# Minibinder substitutions against a SET domain-containing protein-lysine N-methyltransferase

Target sequence: MYRIEDQVYAKETGHYGKSLFAKKSFKKDELVFVAFGPIVNQATKYTIPIDYQLKIDPTRPEGNLCKYICHSCEPNLGIRERTLFVAFKDIEKDEEVTVDYAMLGYEYGNELSGEERICHCGRESCRGKLGCYKELLQNLREKYRGYISDYLLKI

Starting binder sequence: MGYENYKPSEKVLEILKDVEKMIEEDPEVTLVEALEYFKKRSDPKYNHDIALALQIGFVAAEERQ

Folding the sequences together gives this model.
Amino acid sequence: MYRIEDQVYAKETGHYGKSLFAKKSFKKDELVFVAFGPIVNQATKYTIPIDYQLKIDPTRPEGNLCKYICHSCEPNLGIRERTLFVAFKDIEKDEEVTVDYAMLGYEYGNELSGEERICHCGRESCRGKLGCYKELLQNLREKYRGYISDYLLKI
Amino acid sequence: MGYENYKPSEKVLEILKDVEKMIEEDPEVTLVEALEYFKKRSDPKYNHDIALALQIGFVAAEERQ
Repeated sequence: MYRIEDQVYAKETGHYGKSLFAKKSFKKDELVFVAFGPIVNQATKYTIPIDYQLKIDPTRPEGNLCKYICHSCEPNLGIRERTLFVAFKDIEKDEEVTVDYAMLGYEYGNELSGEERICHCGRESCRGKLGCYKELLQNLREKYRGYISDYLLKI
Repeated sequence: MGYENYKPSEKVLEILKDVEKMIEEDPEVTLVEALEYFKKRSDPKYNHDIALALQIGFVAAEERQ
């Protein structure tokens, strides 16, 4: 039986707020969690895109862990079927779980300021800003093949 | 409600009726179990409609509790 609380947990990480961490190990392609929340048509800094117009609002219901998913330029999660966060590579217990936001969203509108778009992931290959598909280079699109939300591939 | 400022398609509403019946008959069913159930019985082209119907149905069920 799947419960998100058996898969991941939230932990405070200092000045960037809470992030998600693996509660157990995962093999590549194993389901880690499913996006959950009401479907909305207004983007916020928390919404998880599933279409150009439709998003999941993970700030509801109260206690929803999905809102703590963070960006990394070297992610260990990818997307399947728009809502499934699967292991992009093997993940160890207690490792932070992250996604490249370019796998989910086409571009940012006014829901993020320029400063909010700066990436602080600290990875060696950091691109300096939060990802979006519009700006995702071809080598990364190839690297992420099979892990990009499929609505982005149809345009 | 499990959606705001969005009008579900006829296909999404059709699946949602089945989702609501499943939850009513087995309140312990999870979204993941329901996803696997509907995917096995549907053309893959409807996977997005299934995902939408599941979000709507399970969020609504959670909010009623």

All structures and binding outcomes described here are computed, and none comes from an experiment.

## Design 1: asparagine 5 to glutamine, lysine 39 to phenylalanine

In the starting binder, the initial running best, loop residue Asn5 makes a backbone hydrogen bond to target Asn41, and Lys39 in helix 2 forms a salt bridge with target Glu81. The predicted effect of substituting both is much weaker binding, and neither is kept. No reliable complex emerges. Phenylalanine cannot form the salt bridge, but either substitution could be responsible.

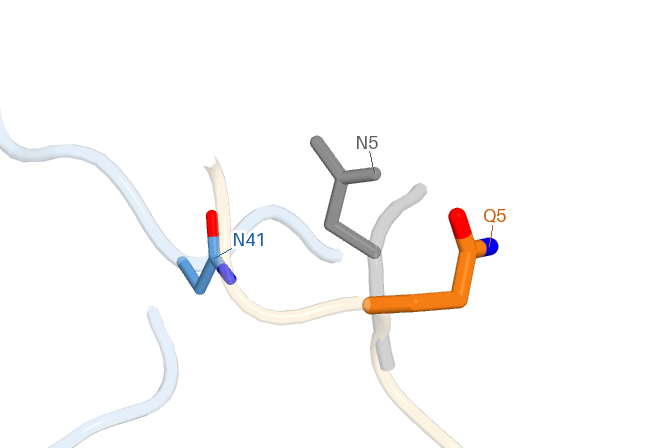
Asparagine 5 to glutamine beside target Asn41, with the old side chain gray, the new one orange and target residues blue. Throughout, dashed lines are the polar contacts of just the one model drawn; the description keeps to bonds found in a majority of the models.

## Design 2: tyrosine 3 to valine, valine 59 to histidine

Binder loop residue Tyr3 grazes target Ile39, while Val59 in helix 3 rests against target Phe36, Gly37 and Pro38. With both substituted, the binder is expected to bind far worse, and the pair is dropped. Its placement becomes uncertain. Polar histidine may suit this largely nonpolar patch poorly, though its effect is not isolated.

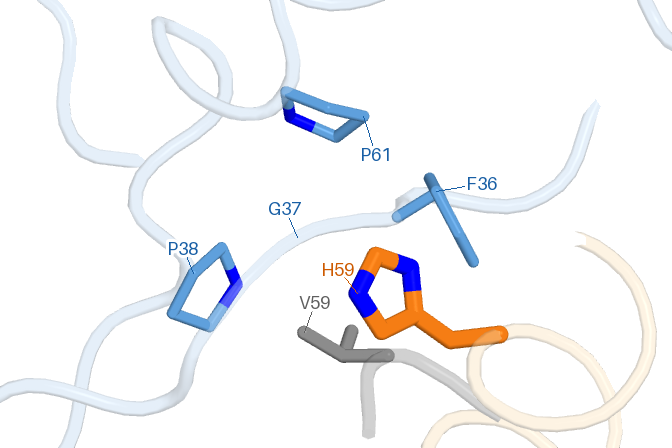
Valine 59 to histidine, with target Phe36, Gly37, Pro38 and Pro61.

## Design 3: valine 59 to tryptophan

Binder Val59, which covers target Phe36 to Pro38, is now substituted alone. Tryptophan hurts predicted binding and is not retained. It keeps those contacts and reaches target Arg60 and Pro61, while binder Asn47 meets target Glu81. However, binder Leu31 leaves target Phe36 and binder Leu52 leaves target Ile39, suggesting that the bulky ring displaces hydrophobic packing elsewhere.

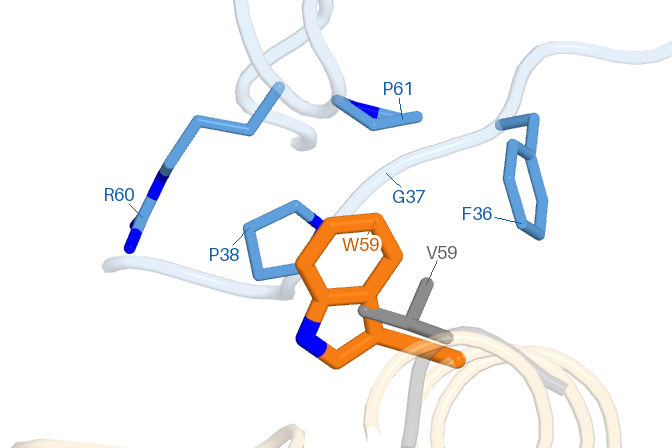
Valine 59 to tryptophan, with target Phe36 to Pro38, Arg60 and Pro61.

## Design 4: alanine 51 to lysine

Binder Ala51 in helix 3 only brushes target Thr83. By the model's reckoning, the lysine variant is a far weaker binder than the running best, which stands. No dependable binding mode is found. A long, charged side chain may not fit here, near target Arg80 and Arg82.

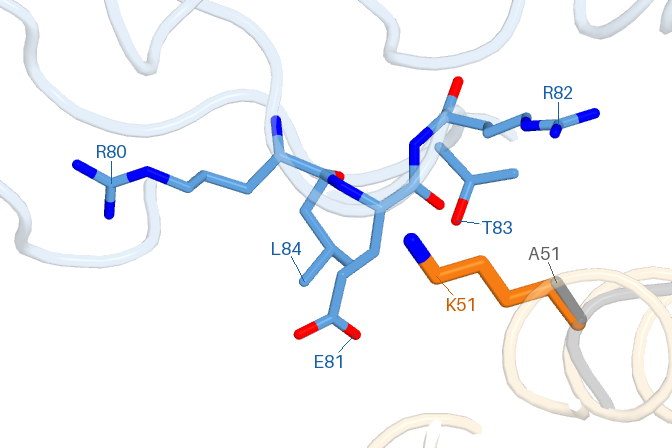
Alanine 51 to lysine, laid onto the earlier design's pose, with target Arg80 to Leu84.

## Design 5: asparagine 5 to aspartate, valine 59 to aspartate

Binder Asn5 bonds to target Asn41, and Val59 lies against target Phe36 to Pro38. With both aspartates in place, predicted binding falls sharply, and they are discarded. The complex is poorly defined. Burying a carboxylate at position 59 is probably costly, although position 5 may contribute.

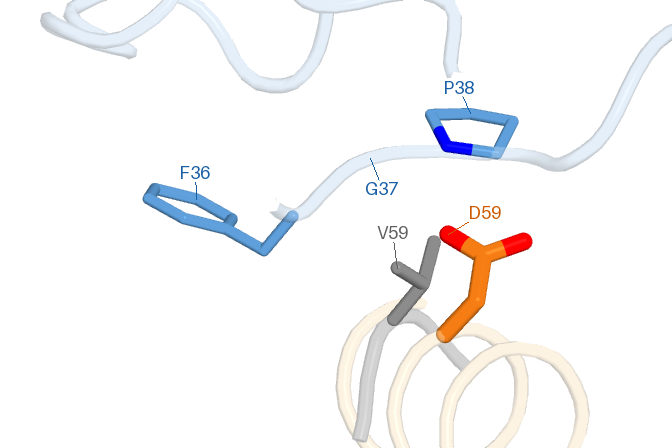
Valine 59 to aspartate, with target Phe36, Gly37 and Pro38.

## Design 6: lysine 39 to glycine, alanine 51 to leucine

Binder Lys39 pairs with target Glu81, and Ala51 sits at the edge of target Thr83. The expected effect is much weaker binding, so the running best is unchanged. The binder finds no convincing position. Glycine removes the salt bridge and tends to destabilize helices, while leucine may crowd the interface; these effects cannot be separated.

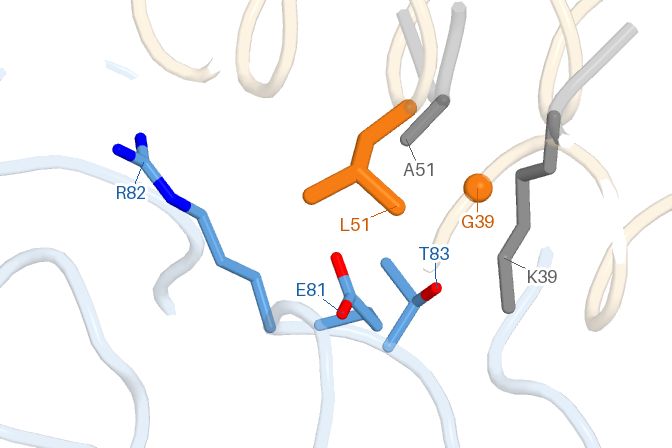
Lysine 39 to glycine and alanine 51 to leucine, with target Glu81, Arg82 and Thr83.

## Design 7: valine 32 to tyrosine

Binder Val32 in helix 2 contacts target Tyr2 and Leu31. With tyrosine there, the binder is predicted to bind worse, so valine stays. The ring keeps both contacts and adds target Leu84, but the hydrogen bond from binder Asn5 to target Asn41 disappears. The extra bulk may shift the binder slightly.

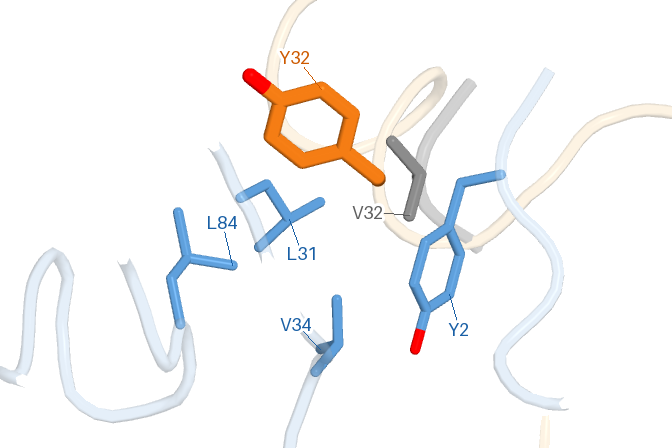
Valine 32 to tyrosine, with target Tyr2, Leu31, Val34 and Leu84.

## Design 8: tyrosine 6 to valine, glutamate 33 to methionine

Binder loop residue Tyr6 lies against target Ile39 and Leu54, while Glu33 in helix 2 skims target Met1. The pair severely hurts modelled binding and is set aside. No trustworthy arrangement is obtained. Valine may be too short to replace the ring's hydrophobic contact, though methionine could share the blame.

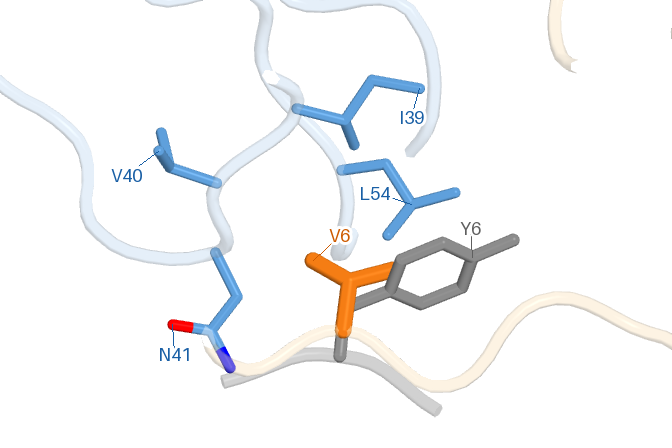
Tyrosine 6 to valine, with target Ile39, Val40, Asn41 and Leu54.

## Design 9: glutamate 62 to tyrosine

Binder Glu62 in helix 3 touches target Pro61. By the model's reckoning, the tyrosine variant is a stronger binder, and it becomes the running best. Its partner is still target Pro61. Aromatic rings stack well against proline, and removing a negative charge near the target's own Glu62 may also help.

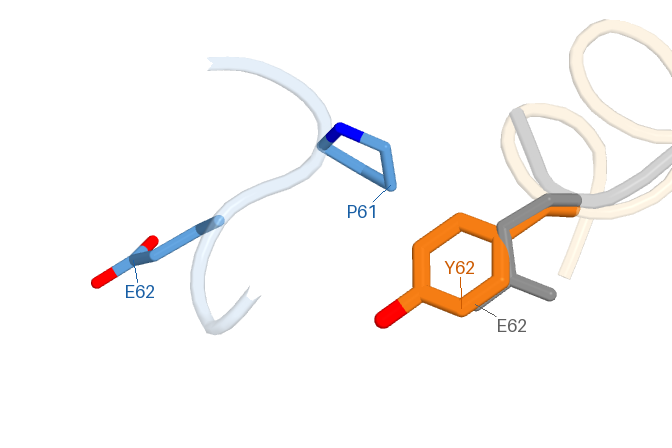
Glutamate 62 to tyrosine, with target Pro61 and Glu62.

## Design 10: valine 59 to threonine

Binder Val59 spans target Phe36 to Pro38. With the similarly sized threonine in place, predicted binding falls steeply, and valine is retained. Thr59 touches target Gly37 and hydrogen-bonds to its backbone, but gives up target Phe36 and Pro38. Binder Leu31 moves from target Phe36 to Val34, and binder Val32 loses target Tyr2. Binder Leu35 and Tyr62 gain target Glu81 and Phe36, respectively. The hydrogen bond apparently cannot repay the lost nonpolar fit.

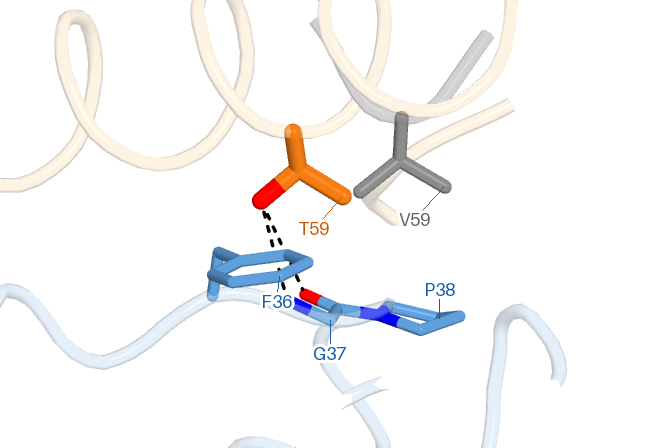
Valine 59 to threonine, with target Phe36, Gly37 and Pro38.

## Design 11: histidine 48 to phenylalanine

Binder His48 in helix 3 leans on target Arg82 and hydrogen-bonds to it. The predicted effect of phenylalanine is stronger binding, and it joins Tyr62 in the running best. Phe48 loses the hydrogen bond but stays against target Arg82 and adds target Ile50, Asp51 and Leu54. Broader burial in this partly hydrophobic site probably outweighs the polar contact.

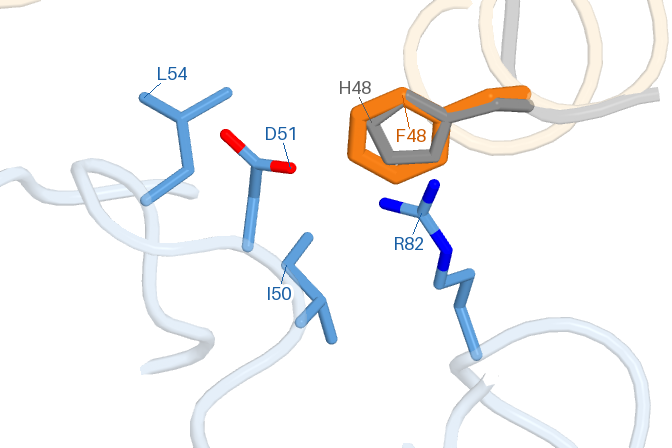
Histidine 48 to phenylalanine, with target Ile50, Asp51, Leu54 and Arg82.

## Design 12: phenylalanine 58 to isoleucine

Binder Phe58 in helix 3 makes only marginal contact with target Phe36. With isoleucine, the binder is expected to bind far worse, and the substitution is dropped. Ile58 has the same faint contact, so the interface does not explain the result. The ring may support the binder's own fold.

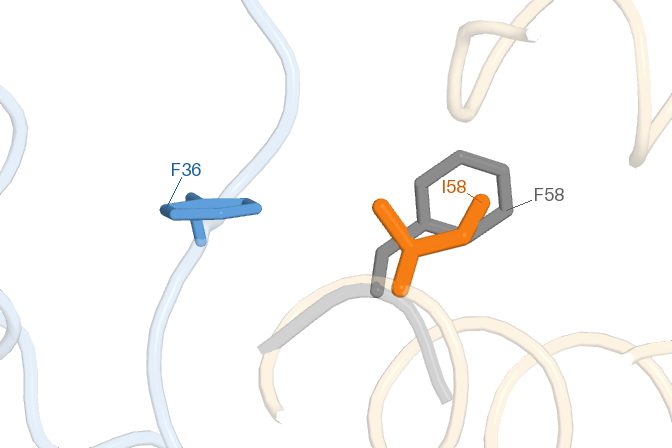
Phenylalanine 58 to isoleucine, with target Phe36.

## Design 13: leucine 52 to phenylalanine

Binder Leu52 in helix 3 nestles against target Ile39 and Leu54. Phenylalanine greatly hurts predicted binding and is not kept. Its partners are unchanged, leaving the cause unclear, though a rigid ring may fit this surface less well than leucine.

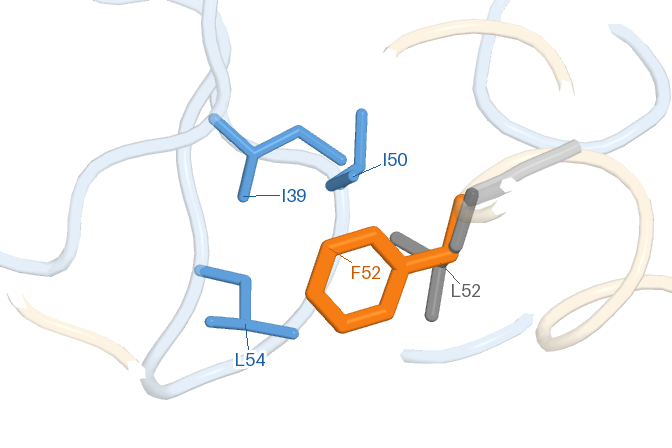
Leucine 52 to phenylalanine, with target Ile39, Ile50 and Leu54.

## Design 14: asparagine 5 to serine, glutamine 55 to isoleucine

Binder Asn5 bonds to target Asn41. Gln55 in helix 3 hydrogen-bonds to the backbone of target Ala35 and Gly37 and contacts target Ile39 and Ile56. By the model's reckoning, the variant binds about as well as the running best, which it does not replace. Ser5 only grazes target Asn41, while Ile55 loses the hydrogen bonds and lies against target Ile39 and Thr83. Nonpolar packing may offset the lost bonds.

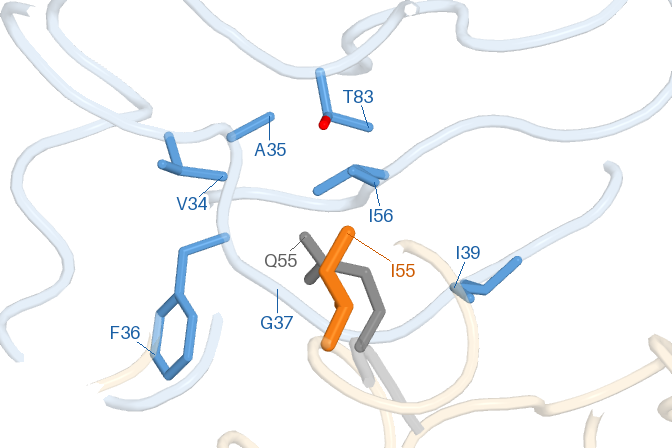
Glutamine 55 to isoleucine, with target Val34 to Gly37, Ile39, Ile56 and Thr83.

## Design 15: glutamate 28 to isoleucine, alanine 51 to threonine

Binder loop residue Glu28 brushes target Met1, and Ala51 has no consistent target contact in the running best. With both substitutions in place, predicted binding rises, and both are carried forward. Ile28 still only brushes target Met1, and Thr51 lightly touches target Glu81 and Thr83. These faint contacts neither explain the gain nor assign it to one substitution. Compact threonine may fit where longer side chains do not.

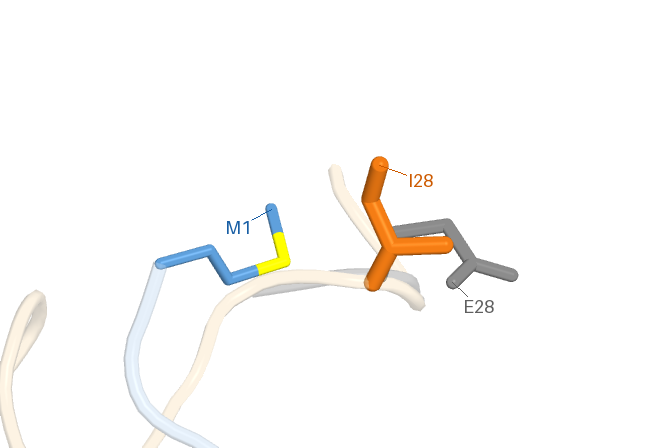
Glutamate 28 to isoleucine, with target Met1.

## Design 16: phenylalanine 58 to isoleucine

Binder Phe58, at the fringe of target Phe36, is substituted in a background that now includes Ile28 and Thr51. The expected effect is much weaker binding, and phenylalanine stays. Ile58 remains peripheral, and binder Leu31 gains contact with target Val34. Again the contacts offer no explanation, consistent with a role for the ring within the binder.

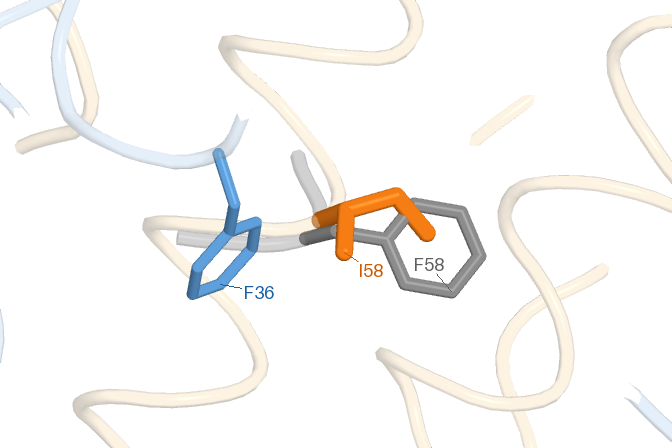
Phenylalanine 58 to isoleucine, with target Phe36.

## Design 17: tyrosine 3 to phenylalanine

Binder Tyr3 lightly touches target Pro38 and Ile39. With phenylalanine, the binder is predicted to bind worse, so tyrosine is retained. Phe3 makes no lasting target contact. Binder Gly2 and Glu4 lose their hydrogen bonds to the backbone of target Ile39, although binder Tyr6 gains a backbone hydrogen bond to target Asn41. The Tyr3 hydroxyl may help hold this loop in register.

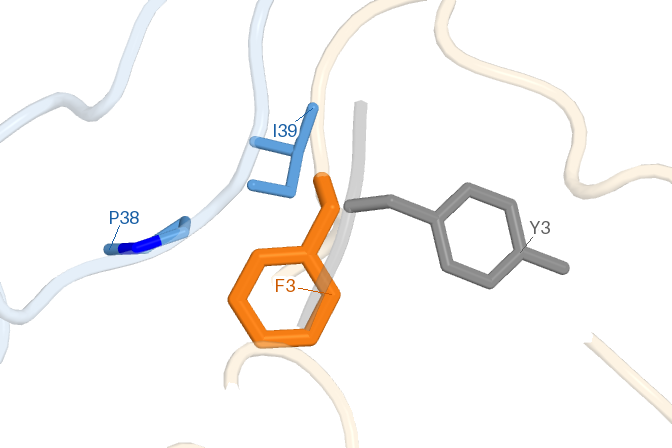
Tyrosine 3 to phenylalanine, with target Pro38 and Ile39.

## Design 18: tyrosine 6 to lysine

Binder Tyr6 covers target Ile39 and Leu54. Lysine strongly hurts predicted binding and is discarded. The binder can no longer be placed reliably. Together with the valine in design 8, this suggests that the hydrophobic patch favors a broad ring.

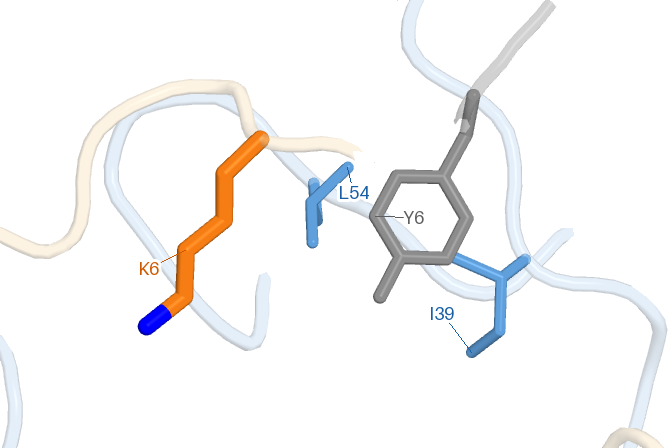
Tyrosine 6 to lysine, laid onto the earlier design's pose, with target Ile39 and Leu54.

## The final design

Design 15 is the best overall, with a confidently modelled interface and far stronger predicted binding than the start. It combines glutamate 28 to isoleucine, histidine 48 to phenylalanine, alanine 51 to threonine and glutamate 62 to tyrosine.

Final binder sequence: MGYENYKPSEKVLEILKDVEKMIEEDPIVTLVEALEYFKKRSDPKYNFDITLALQIGFVAAYERQ

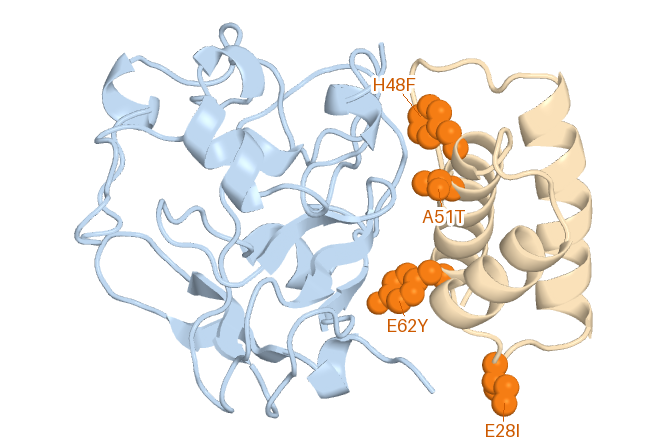
The final complex, with the target pale blue, the binder pale orange and side chains that differ from the start as orange spheres.

## What this target wants from a binder

The predictions favor well-fitted nonpolar side chains: binder Val59 on target Phe36 to Pro38, binder Leu52 and Tyr6 on target Ile39 and Leu54, and binder Val32 on target Tyr2 and Leu31. Binder Leu31 and Leu35 extend this surface to target Phe36 and Leu84. Aromatic rings are favored at binder position 48, between target Ile50, Leu54 and Arg82, and at position 62, against target Phe36 and Pro61.

The final model also keeps backbone pairing of binder Gly2 and Glu4 with target Ile39, apparently aided by binder Tyr3. Salt bridges join binder Glu4 to target Arg60 and binder Lys39 to target Glu81, though neither is tested alone. The hydrogen bonds of binder Asn5 and Gln55 appear replaceable, at least together, and Ile28 and Thr51 are supported only as a pair.

The predictions disfavor larger rings at binder positions 32, 52 and 59, polar residues at 59, lysine at 6 or 51, and isoleucine in place of Phe58. Added contacts are no guarantee of better predicted binding when they come at the expense of existing ones.